A lone tryptophan sits among the helical residues of this binding site, on a YbaB/EbfC DNA-binding family protein from Actinoplanes.

Target sequence: MTGSLLDPDSADSYLRNWQDRVDRAAADTKAMSDRLADLRVTATDDNNLVTVTIDTTGVLHEIHFEERIQRVAPGAVSRAVLAALHTARRAAAARSREIVTETVGDDSPAGRAVAERMEQQLTGSDDHA

The starting design is an 82-residue minibinder: DFEKFARKLQKSFFKLLKKLIKKREDPDFVAETLREFLKKNRKKARKVGRQAELFLIILEAYVREFLEMLREARRRRRRRRR

Structure prediction before any mutation:
């Protein structure tokens, strides 16, 4: 768009194009949000002691313990839970990035900003808090 | 709740943008006005939820693109007058 935004005819055309872009952005956000809300990610620890299922906000929906945890020290079970959660959160971030790319676009600054925000929410959590 | 937020934000945004463009406001004034609008609405979006925050991120990226176009148009006009 090389026309001047200060020219009345160019400004009206630009405003119409801009309105279409924002309407599409709202629709894309809804589509993206609906897909993200449906996403569930399941992961296990390296020893297959614990299986967790989380959503794209990091909320735990399900946790399953294998029977053999009865023969494992409680500290090892705790570490297994944390390992499964870390794996699940990284996978959720990857799946979220795919969804953002498919809905908002893979090369847009908007898509990158959204994907970065979601990765921060899922994998940027402080383990000490 | 997101849909209500998005509809209200779209209406407010376009009303503001149309006013700024029709008045042929200085690009620096336009930039500051739009940034303040986004700042206020980011605060509202946090109260609405994640979907509203995601929408604001997208809208902010579009505003940055628009503002760069305004700055480029002003630079071209100044060069032609020299």
């Amino acid at each position: 768009m090389t026309g001047s935004l200060l020219d009345p005819d160019s400004a009206d055309s630009y405003l119409r194009n801009w309105q279409d872009r924002v309407d599409r952005a709202a629709a894309d956000t809804k589509a993206m949000s609906d897909r993200l809300a449906d996403l569930r990610v399941t992961a296990t620890d390296d020893n297959n002691l614990v299986t967790v299922t989380i959503d794209t906000t990091g909320v735990l929906h399900e946790i399953h313990f294998e029977e053999r945890i009865q023969r494992v020290a409680p500290g090892a079970v705790s570490r297994a839970v944390l390992a499964a959660l870390h794996t699940a959160r990284r996978a959720a971030a990857a799946r979220s990035r795919e969804i953002v790319t498919e809905t908002v676009g893979d090369d847009s600054p908007a898509g990158r900003a959204v994907a970065e925000r979601m990765e921060q929410q899922l994998t940027g959590s402080d383990d000490h808090a | 709740d997101f849909e209500k937020f998005a509809r209200k934000l779209q209406k407010s945004f376009f009303k503001l943008l149309k006013k700024l463009i029709k008045k042929r406001e200085d690009p620096d004034f336009v930039a500051e006005t739009l940034r303040e609008f986004l700042k206020k609405n980011r605060k509202k979006a946090r109260k609405v939820g994640r979907q509203a925050e995601l929408f604001l991120i997208i809208l902010e990226a579009y505003v940055r693109e628009f503002l760069e176009m305004l700055r480029e148009a002003r630079r071209r006009r100044r060069r032609r007058r020299r």

The binder meets the target mainly through its own helices 1 and 3, both of which reach that tryptophan, Trp18. All structures and effects described here come from computational predictions of the interface, not from measurements. Every substitution is in the binder, and each variant is made from, and compared with, the best design so far.

## Variant 1: F13Y and R24P

Phe13, in binder helix 1, rests against target Trp18 and Val22. Arg24, in a binder loop, touches target Leu6 and hydrogen-bonds to its backbone. Is predicted binding diminished in the F13Y/R24P variant?

Result: No, it is about the same, and the starting design stays. Tyr13 keeps only target Trp18, while Pro24 lies against target Ser4 and Leu5. The lost hydrogen bond may be dispensable, or offset by the new contacts.

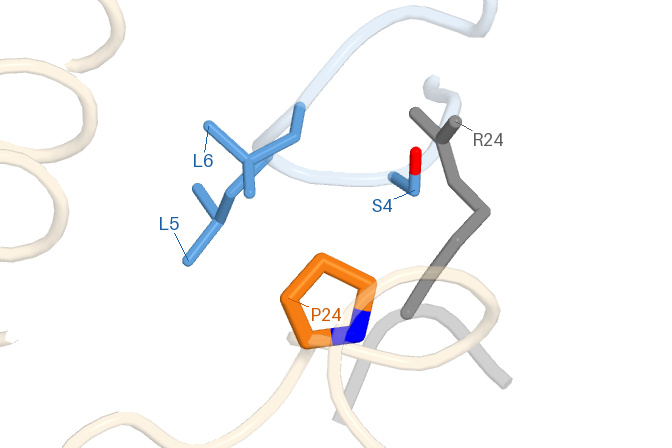
R24P near target Ser4, Leu5 and Leu6, with the old binder overlaid on the new pose, the old side chain gray, the new one orange and target residues blue. These views use one predicted model apiece and draw its polar contacts as dashes; the description keeps to bonds found in a majority of the models.

## Variant 2: L59D and E65Q

In binder helix 3, Leu59 touches target Val22 and Glu65 forms a salt bridge with target Arg21. Are L59D and E65Q worth making?

Result: Probably not; binding is predicted to fall. Asp59 only grazes target Val22, the salt bridge disappears, and binder Tyr62 loses target Ala25. A charge beside a nonpolar valine is a plausible cause, though the two substitutions are not separated.

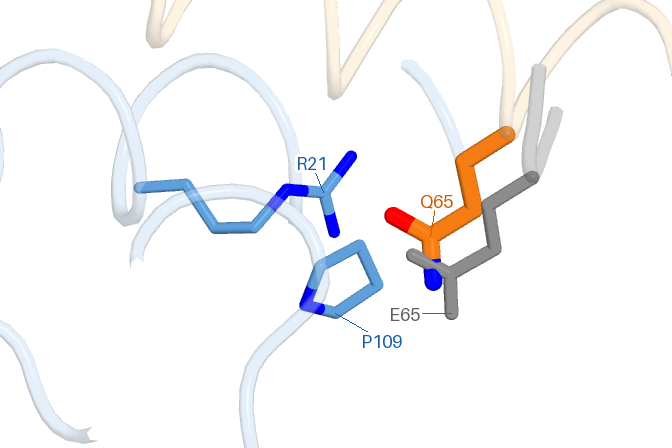
E65Q with target Arg21 and Pro109.

## Variant 3: I21V

Ile21, in binder helix 1, sits against target Ala11 and Leu15. What is the expected effect of I21V on binding?

Result: Essentially none is expected, so isoleucine stays. Valine, one carbon smaller, just brushes target Leu5, Ala11 and Leu15, suggesting that a snug fit matters little here.

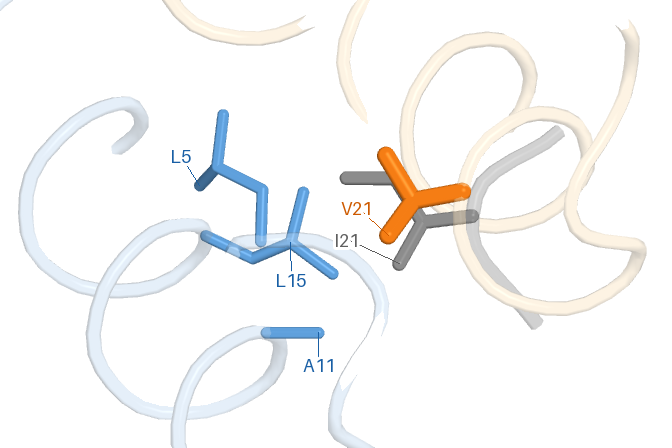
I21V with target Leu5, Ala11 and Leu15.

## Variant 4: K18E and F55I

Lys18, in binder helix 1, contacts target Leu15, while Phe55, in helix 3, covers target Ala25, Ala26 and Thr29. Do K18E and F55I diminish predicted binding?

Result: Yes, they do. Glu18 still reaches target Leu15, but Ile55 keeps only a faint contact with target Thr29, and binder Arg50 loses its hydrogen bond to the backbone of target Thr56. The small target residues opposite position 55 may need a broad ring to cover them, although the charge reversal could also contribute.

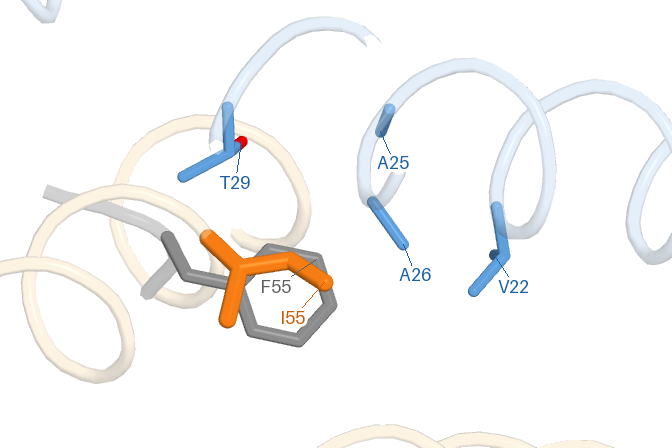
F55I with target Val22, Ala25, Ala26 and Thr29.

## Variant 5: F2Y and Q10I

In binder helix 1, Phe2 touches target Thr29, while Gln10 touches target Val22 and hydrogen-bonds to target Asp23. Would F2Y and Q10I be worthwhile?

Result: Probably, yes. A gain in binding is predicted, and both are carried forward. Tyr2 hydrogen-bonds to the backbone of target Ala26 and lies along target Ala26, Thr29 and Lys30. Ile10 gives up the hydrogen bond but keeps target Val22, which binder Phe55 and Tyr62 now reach too. Some contacts from binder Lys18, Ile21 and Arg24 are lost. The added hydroxyl, the fuller nonpolar cover over the valine, or both may explain the gain.

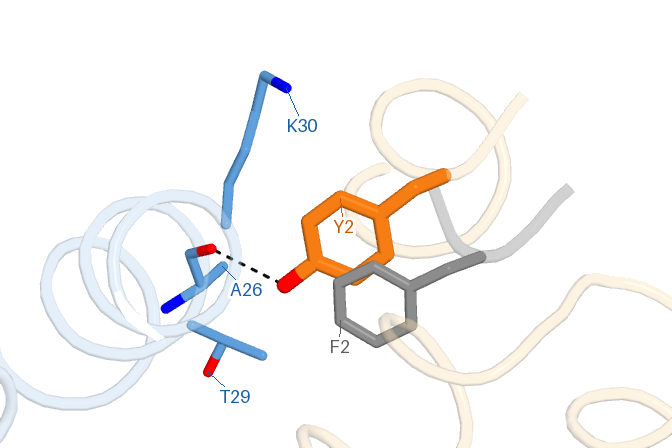
F2Y with target Ala26, Thr29 and Lys30.

## Variant 6: A61L

Ala61, in binder helix 3, meets target Ala110. How is A61L expected to affect binding?

Result: It is expected to diminish binding. Leu61 adds target Pro109 and binder Glu3 gains target Lys30, but binder Tyr62 loses target Ala110 and binder Tyr2 no longer nestles against target Ala26. Leucine's branched end may unsettle the surrounding fit.

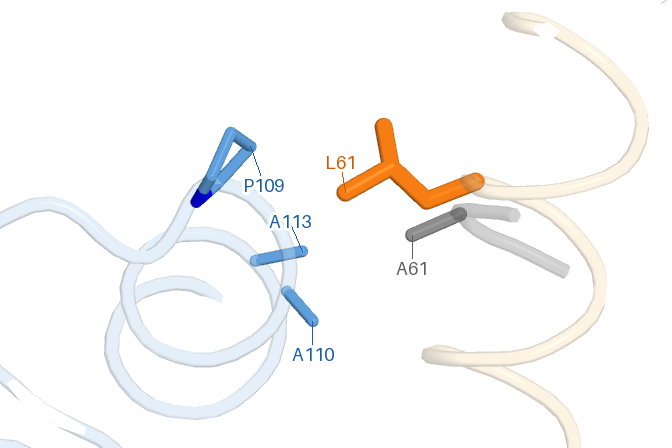
A61L with target Pro109, Ala110 and Ala113.

## Variant 7: R50P and F55M

In binder helix 3, Arg50 hydrogen-bonds to the side chain and backbone of target Thr56, and Phe55 covers target Val22, Ala25 and Ala26. Is modelled binding diminished by R50P with F55M?

Result: Yes, greatly. Pro50 makes no lasting target contact and Met55 retains only target Ala26, though binder Lys18 regains target Leu15. Proline cannot donate hydrogen bonds and can distort a helix, which may compound the loss of the ring.

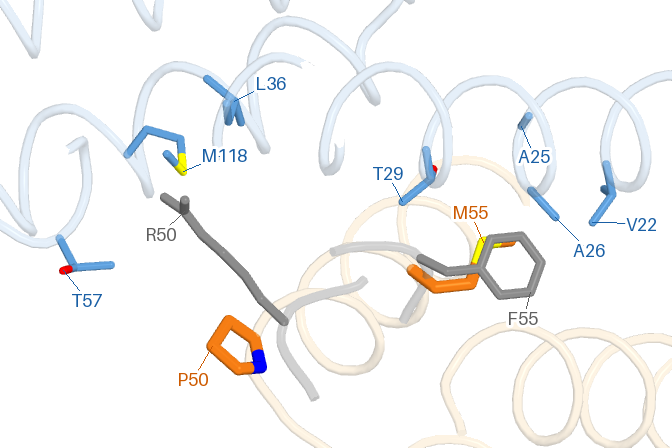
R50P and F55M with target Val22, Ala25, Ala26, Thr29, Leu36, Thr57 and Met118.

## Variant 8: L59R

Binder Leu59 makes a nonpolar contact with target Val22. Is L59R worth considering?

Result: Probably not; binding is predicted to fall sharply. The complex cannot be modelled reliably, so there are no new contacts to interpret. As with aspartate earlier, a charge probably suits this hydrophobic patch poorly.

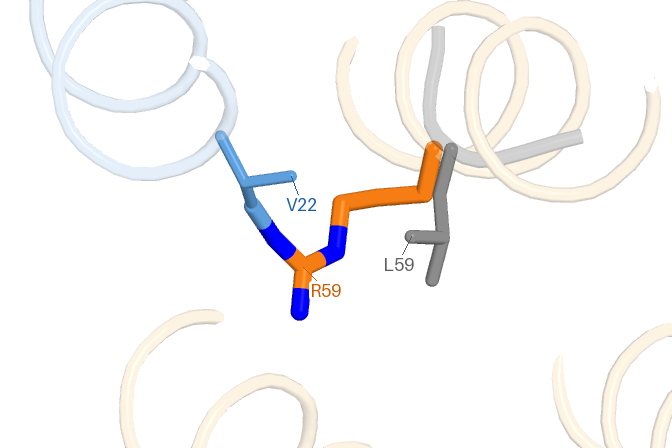
L59R with target Val22.

## Variant 9: R50V

Binder Arg50 reaches a target loop through its hydrogen bonds to Thr56. What should be expected of R50V alone?

Result: Weaker binding is expected. Val50 has no stable contact with the target, so arginine's length and hydrogen-bond donors appear to matter.

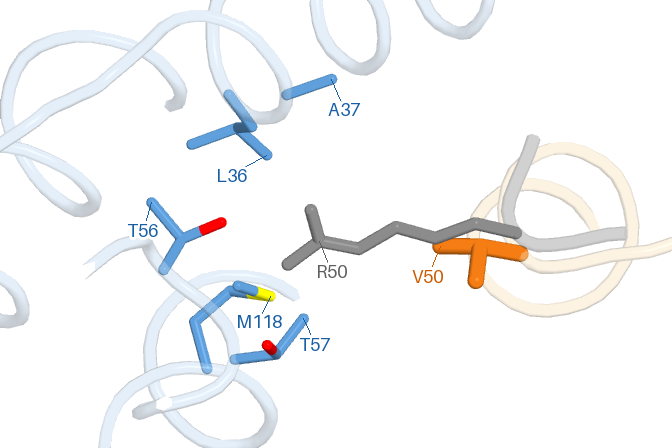
R50V with target Leu36, Ala37, Thr56, Thr57 and Met118.

## Variant 10: E25G and I57F

Glu25, in a binder loop, has no consistent target partner. Ile57, in binder helix 3, fits against target Ala113, Val114 and Arg117. Is predicted binding diminished in the E25G/I57F variant?

Result: Yes, it is diminished. Phe57 keeps the same partners, and Gly25 gains none. Binder Leu54 adds target Thr29 and Val114, but binder Arg50 loses its bond to the side chain of target Thr56. The ring may shift the helix, or glycine may loosen the loop.

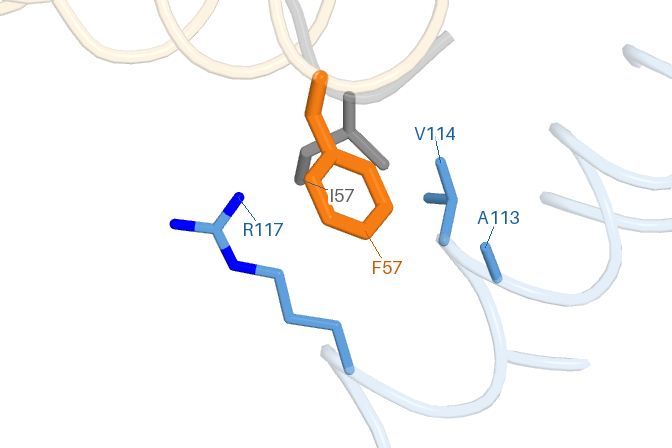
I57F with target Ala113, Val114 and Arg117.

## Variant 11: E65D

Binder Glu65 pairs with the positive charge of target Arg21. Is E65D worth making?

Result: Not for binding; no real change is expected, and glutamate stays. The shorter Asp65 loses the salt bridge and only skims target Pro109. Binder Tyr62 loses target Arg21 and Ala110, while binder Glu3 gains target Lys30. The bridge seems to add little, which points toward L59D as the problem in variant 2.

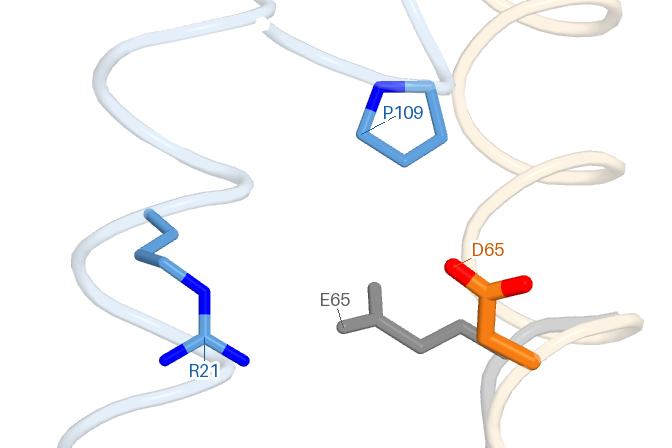
E65D with target Arg21 and Pro109.

## Variant 12: D26R and L59I

Asp26, in a binder loop, touches target Met1, and binder Leu59 touches target Val22. What is the expected effect of D26R with L59I?

Result: Binding is expected to stay about level, and neither is kept. Arg26 finds no regular target partner, while Ile59 holds on to target Val22. This fits a preference for a nonpolar side chain at position 59, with some freedom in shape.

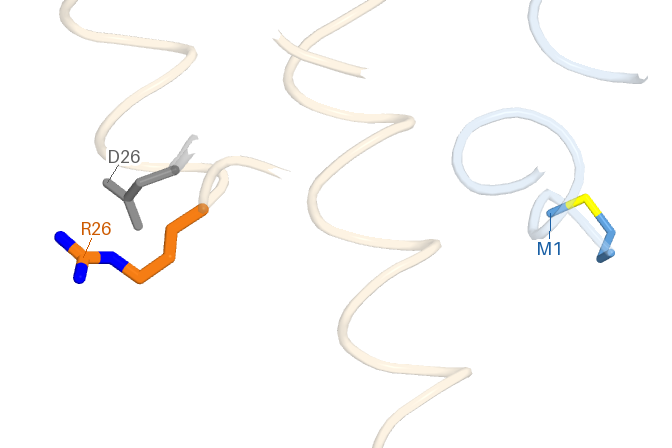
D26R with target Met1.

## Variant 13: A73L

Ala73, late in binder helix 3, lightly brushes target Leu5. Does A73L diminish predicted binding?

Result: No, it is roughly unchanged, and alanine stays. Leu73 makes only glancing contact with target Thr2, Gly3 and Leu5, and binder Met69 gains target Leu5. The extra bulk probably buries little surface.

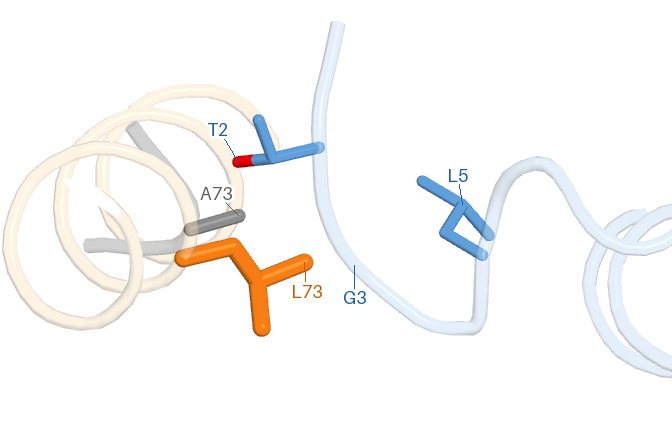
A73L with target Thr2, Gly3 and Leu5.

## Variant 14: Q51A

In the best design so far, Gln51 of binder helix 3 lies against target Ser33 and hydrogen-bonds to target Asp34. Is Q51A worth it?

Result: Probably, yes. Stronger binding is predicted, and Q51A is carried forward. Ala51 scarcely reaches target Thr29 and Ser33, so the contacts do not explain the gain. Alanine favors helices and has no flexible side chain to immobilize, either of which might help.

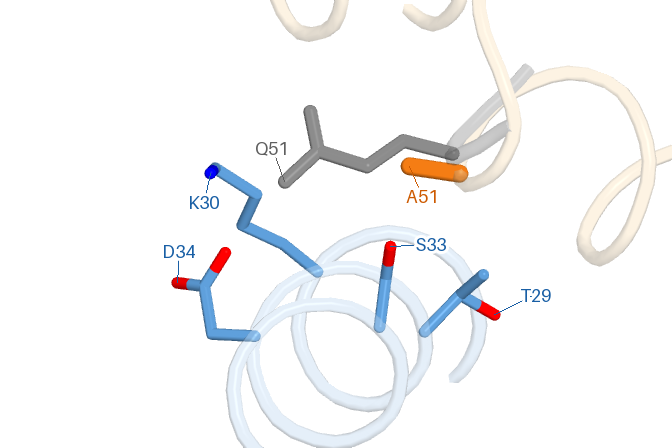
Q51A with target Thr29, Lys30, Ser33 and Asp34.

## Variant 15: I10Y

Binder Ile10 now rests on target Gln19 and Val22. What effect is I10Y expected to have?

Result: It is expected to weaken binding. Tyr10 keeps both partners and adds target Asp23, so the contacts offer no clear cause. A compact aliphatic side chain may fit here more easily than a large ring.

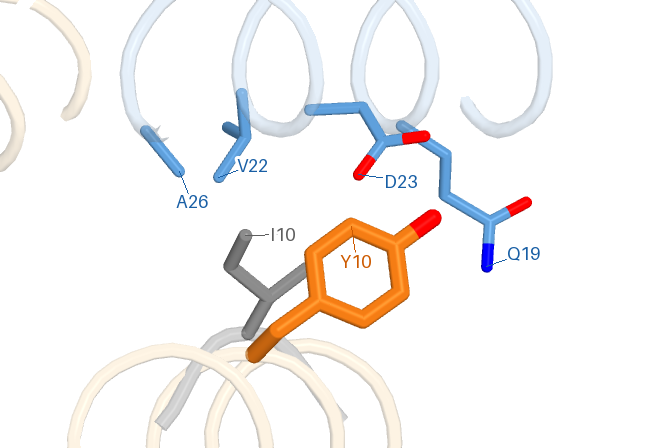
I10Y with target Gln19, Val22, Asp23 and Ala26.

## Variant 16: I58Y

Ile58, in binder helix 3, tucks against target Ala110 and Val114. Is computed binding diminished in the I58Y variant?

Result: Yes, it is. Tyr58 also reaches target Ala25 and Val104, but binder Leu54 loses target Ser33 and binder Glu65 loses its salt bridge. The larger side chain may crowd the interface or place a hydroxyl in nonpolar surroundings.

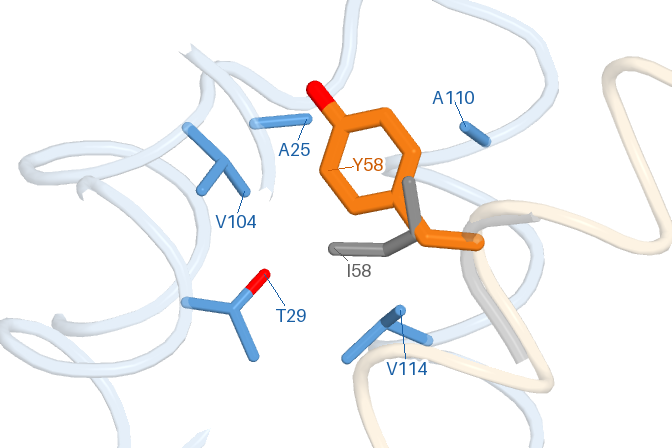
I58Y with target Ala25, Thr29, Val104, Ala110 and Val114.

## Variant 17: L54F and R75E

In binder helix 3, Leu54 contacts target Met32 and Ser33, while Arg75 has no persistent target contact. Are L54F and R75E worthwhile?

Result: Not for binding; little change is expected, and neither is kept. Phe54 meets target Met32, Leu36, Val114 and Met118, and Glu75 remains unengaged. Binder Arg50 gains target Met118, but binder Phe55 loses target Thr29. This hydrophobic patch seems to have room for a ring without clearly rewarding it.

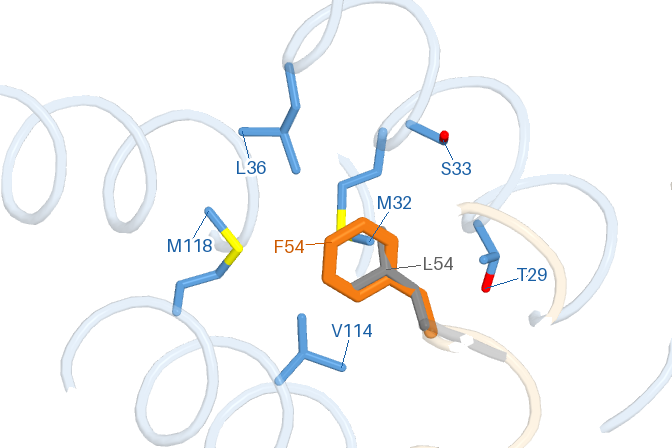
L54F with target Thr29, Met32, Ser33, Leu36, Val114 and Met118.

## Variant 18: R24I

Binder Arg24 hydrogen-bonds from its loop to the backbone of target Leu6. What is the expected effect of R24I?

Result: No appreciable effect on binding is expected, so arginine stays. Ile24 leans against target Leu6 instead. As with proline here, the hydrogen bond appears replaceable.

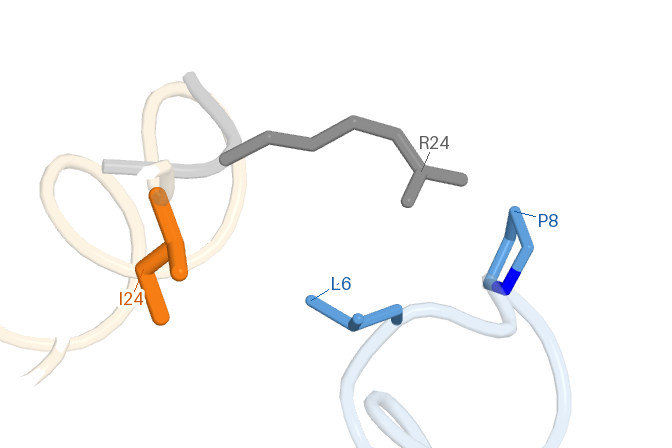
R24I with target Leu6 and Pro8.

## Variant 19: F13A and A61Q

Phe13, in binder helix 1, touches target Trp18, and Ala61, in helix 3, touches target Ala110. Is predicted binding diminished by F13A with A61Q?

Result: No; it is enhanced, and both are kept. Ala13 still meets target Trp18, while Gln61 spans target Pro109, Ala110 and Ala113. Binder Ile21 gains target Leu5 and Ala11, and binder Ile58 gains target Thr29. Binder Phe14 loses target Trp18 and Val22, and binder Phe66 loses target Tyr14. Removing the ring may let the helices resettle, and slender, polar glutamine may fit where leucine does not, but neither substitution can be credited alone.

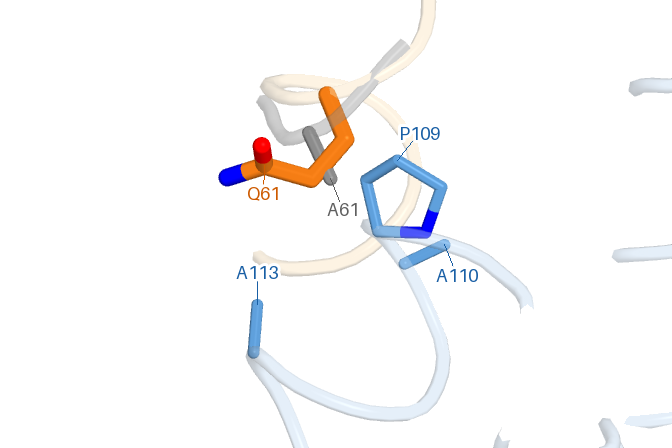
A61Q with target Pro109, Ala110 and Ala113.

## The resulting design

Variant 19 is the best overall, combining F2Y, Q10I, F13A, Q51A and A61Q. Its predicted binding is far better than that of the starting design, and its interface is modelled with confidence.

Final sequence: DYEKFARKLIKSAFKLLKKLIKKREDPDFVAETLREFLKKNRKKARKVGRAAELFLIILEQYVREFLEMLREARRRRRRRRR

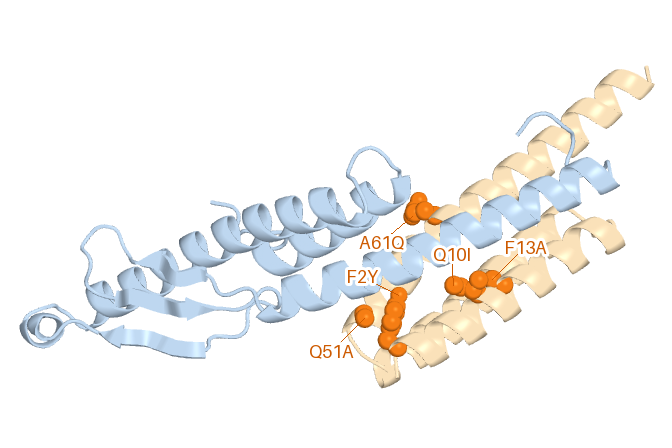
The whole final complex, with the target pale blue, the binder pale orange and side chains that differ from the start as orange spheres.

## What this target wants

The predictions favor a mostly nonpolar binder face along target Trp18, Val22, Ala26 and Thr29. Binder position 55 appears to want an aromatic ring, and position 59 leucine or isoleucine. Binder Tyr2 and Ile10 are favored as a pair, supplying a hydrogen bond to the target backbone and compact hydrophobic cover. Binder Tyr62 also lies across this surface, though it is never varied.

Against target Ala110, Ala113 and Val114, the predictions favor isoleucines at binder positions 57 and 58, with Gln61 nearby when accompanied by Ala13. Binder position 50 does best with arginine, which reaches target Thr56, and position 51 prefers alanine to glutamine. Binder positions 21, 24, 54, 65 and 73 tolerate some change without gain.

The predictions argue against a charge at binder position 59, valine or proline at 50, tyrosine at 10 or 58, and leucine at 61. Those last three substitutions each reach more of the target yet lower predicted binding, so fit seems to matter more here than added bulk.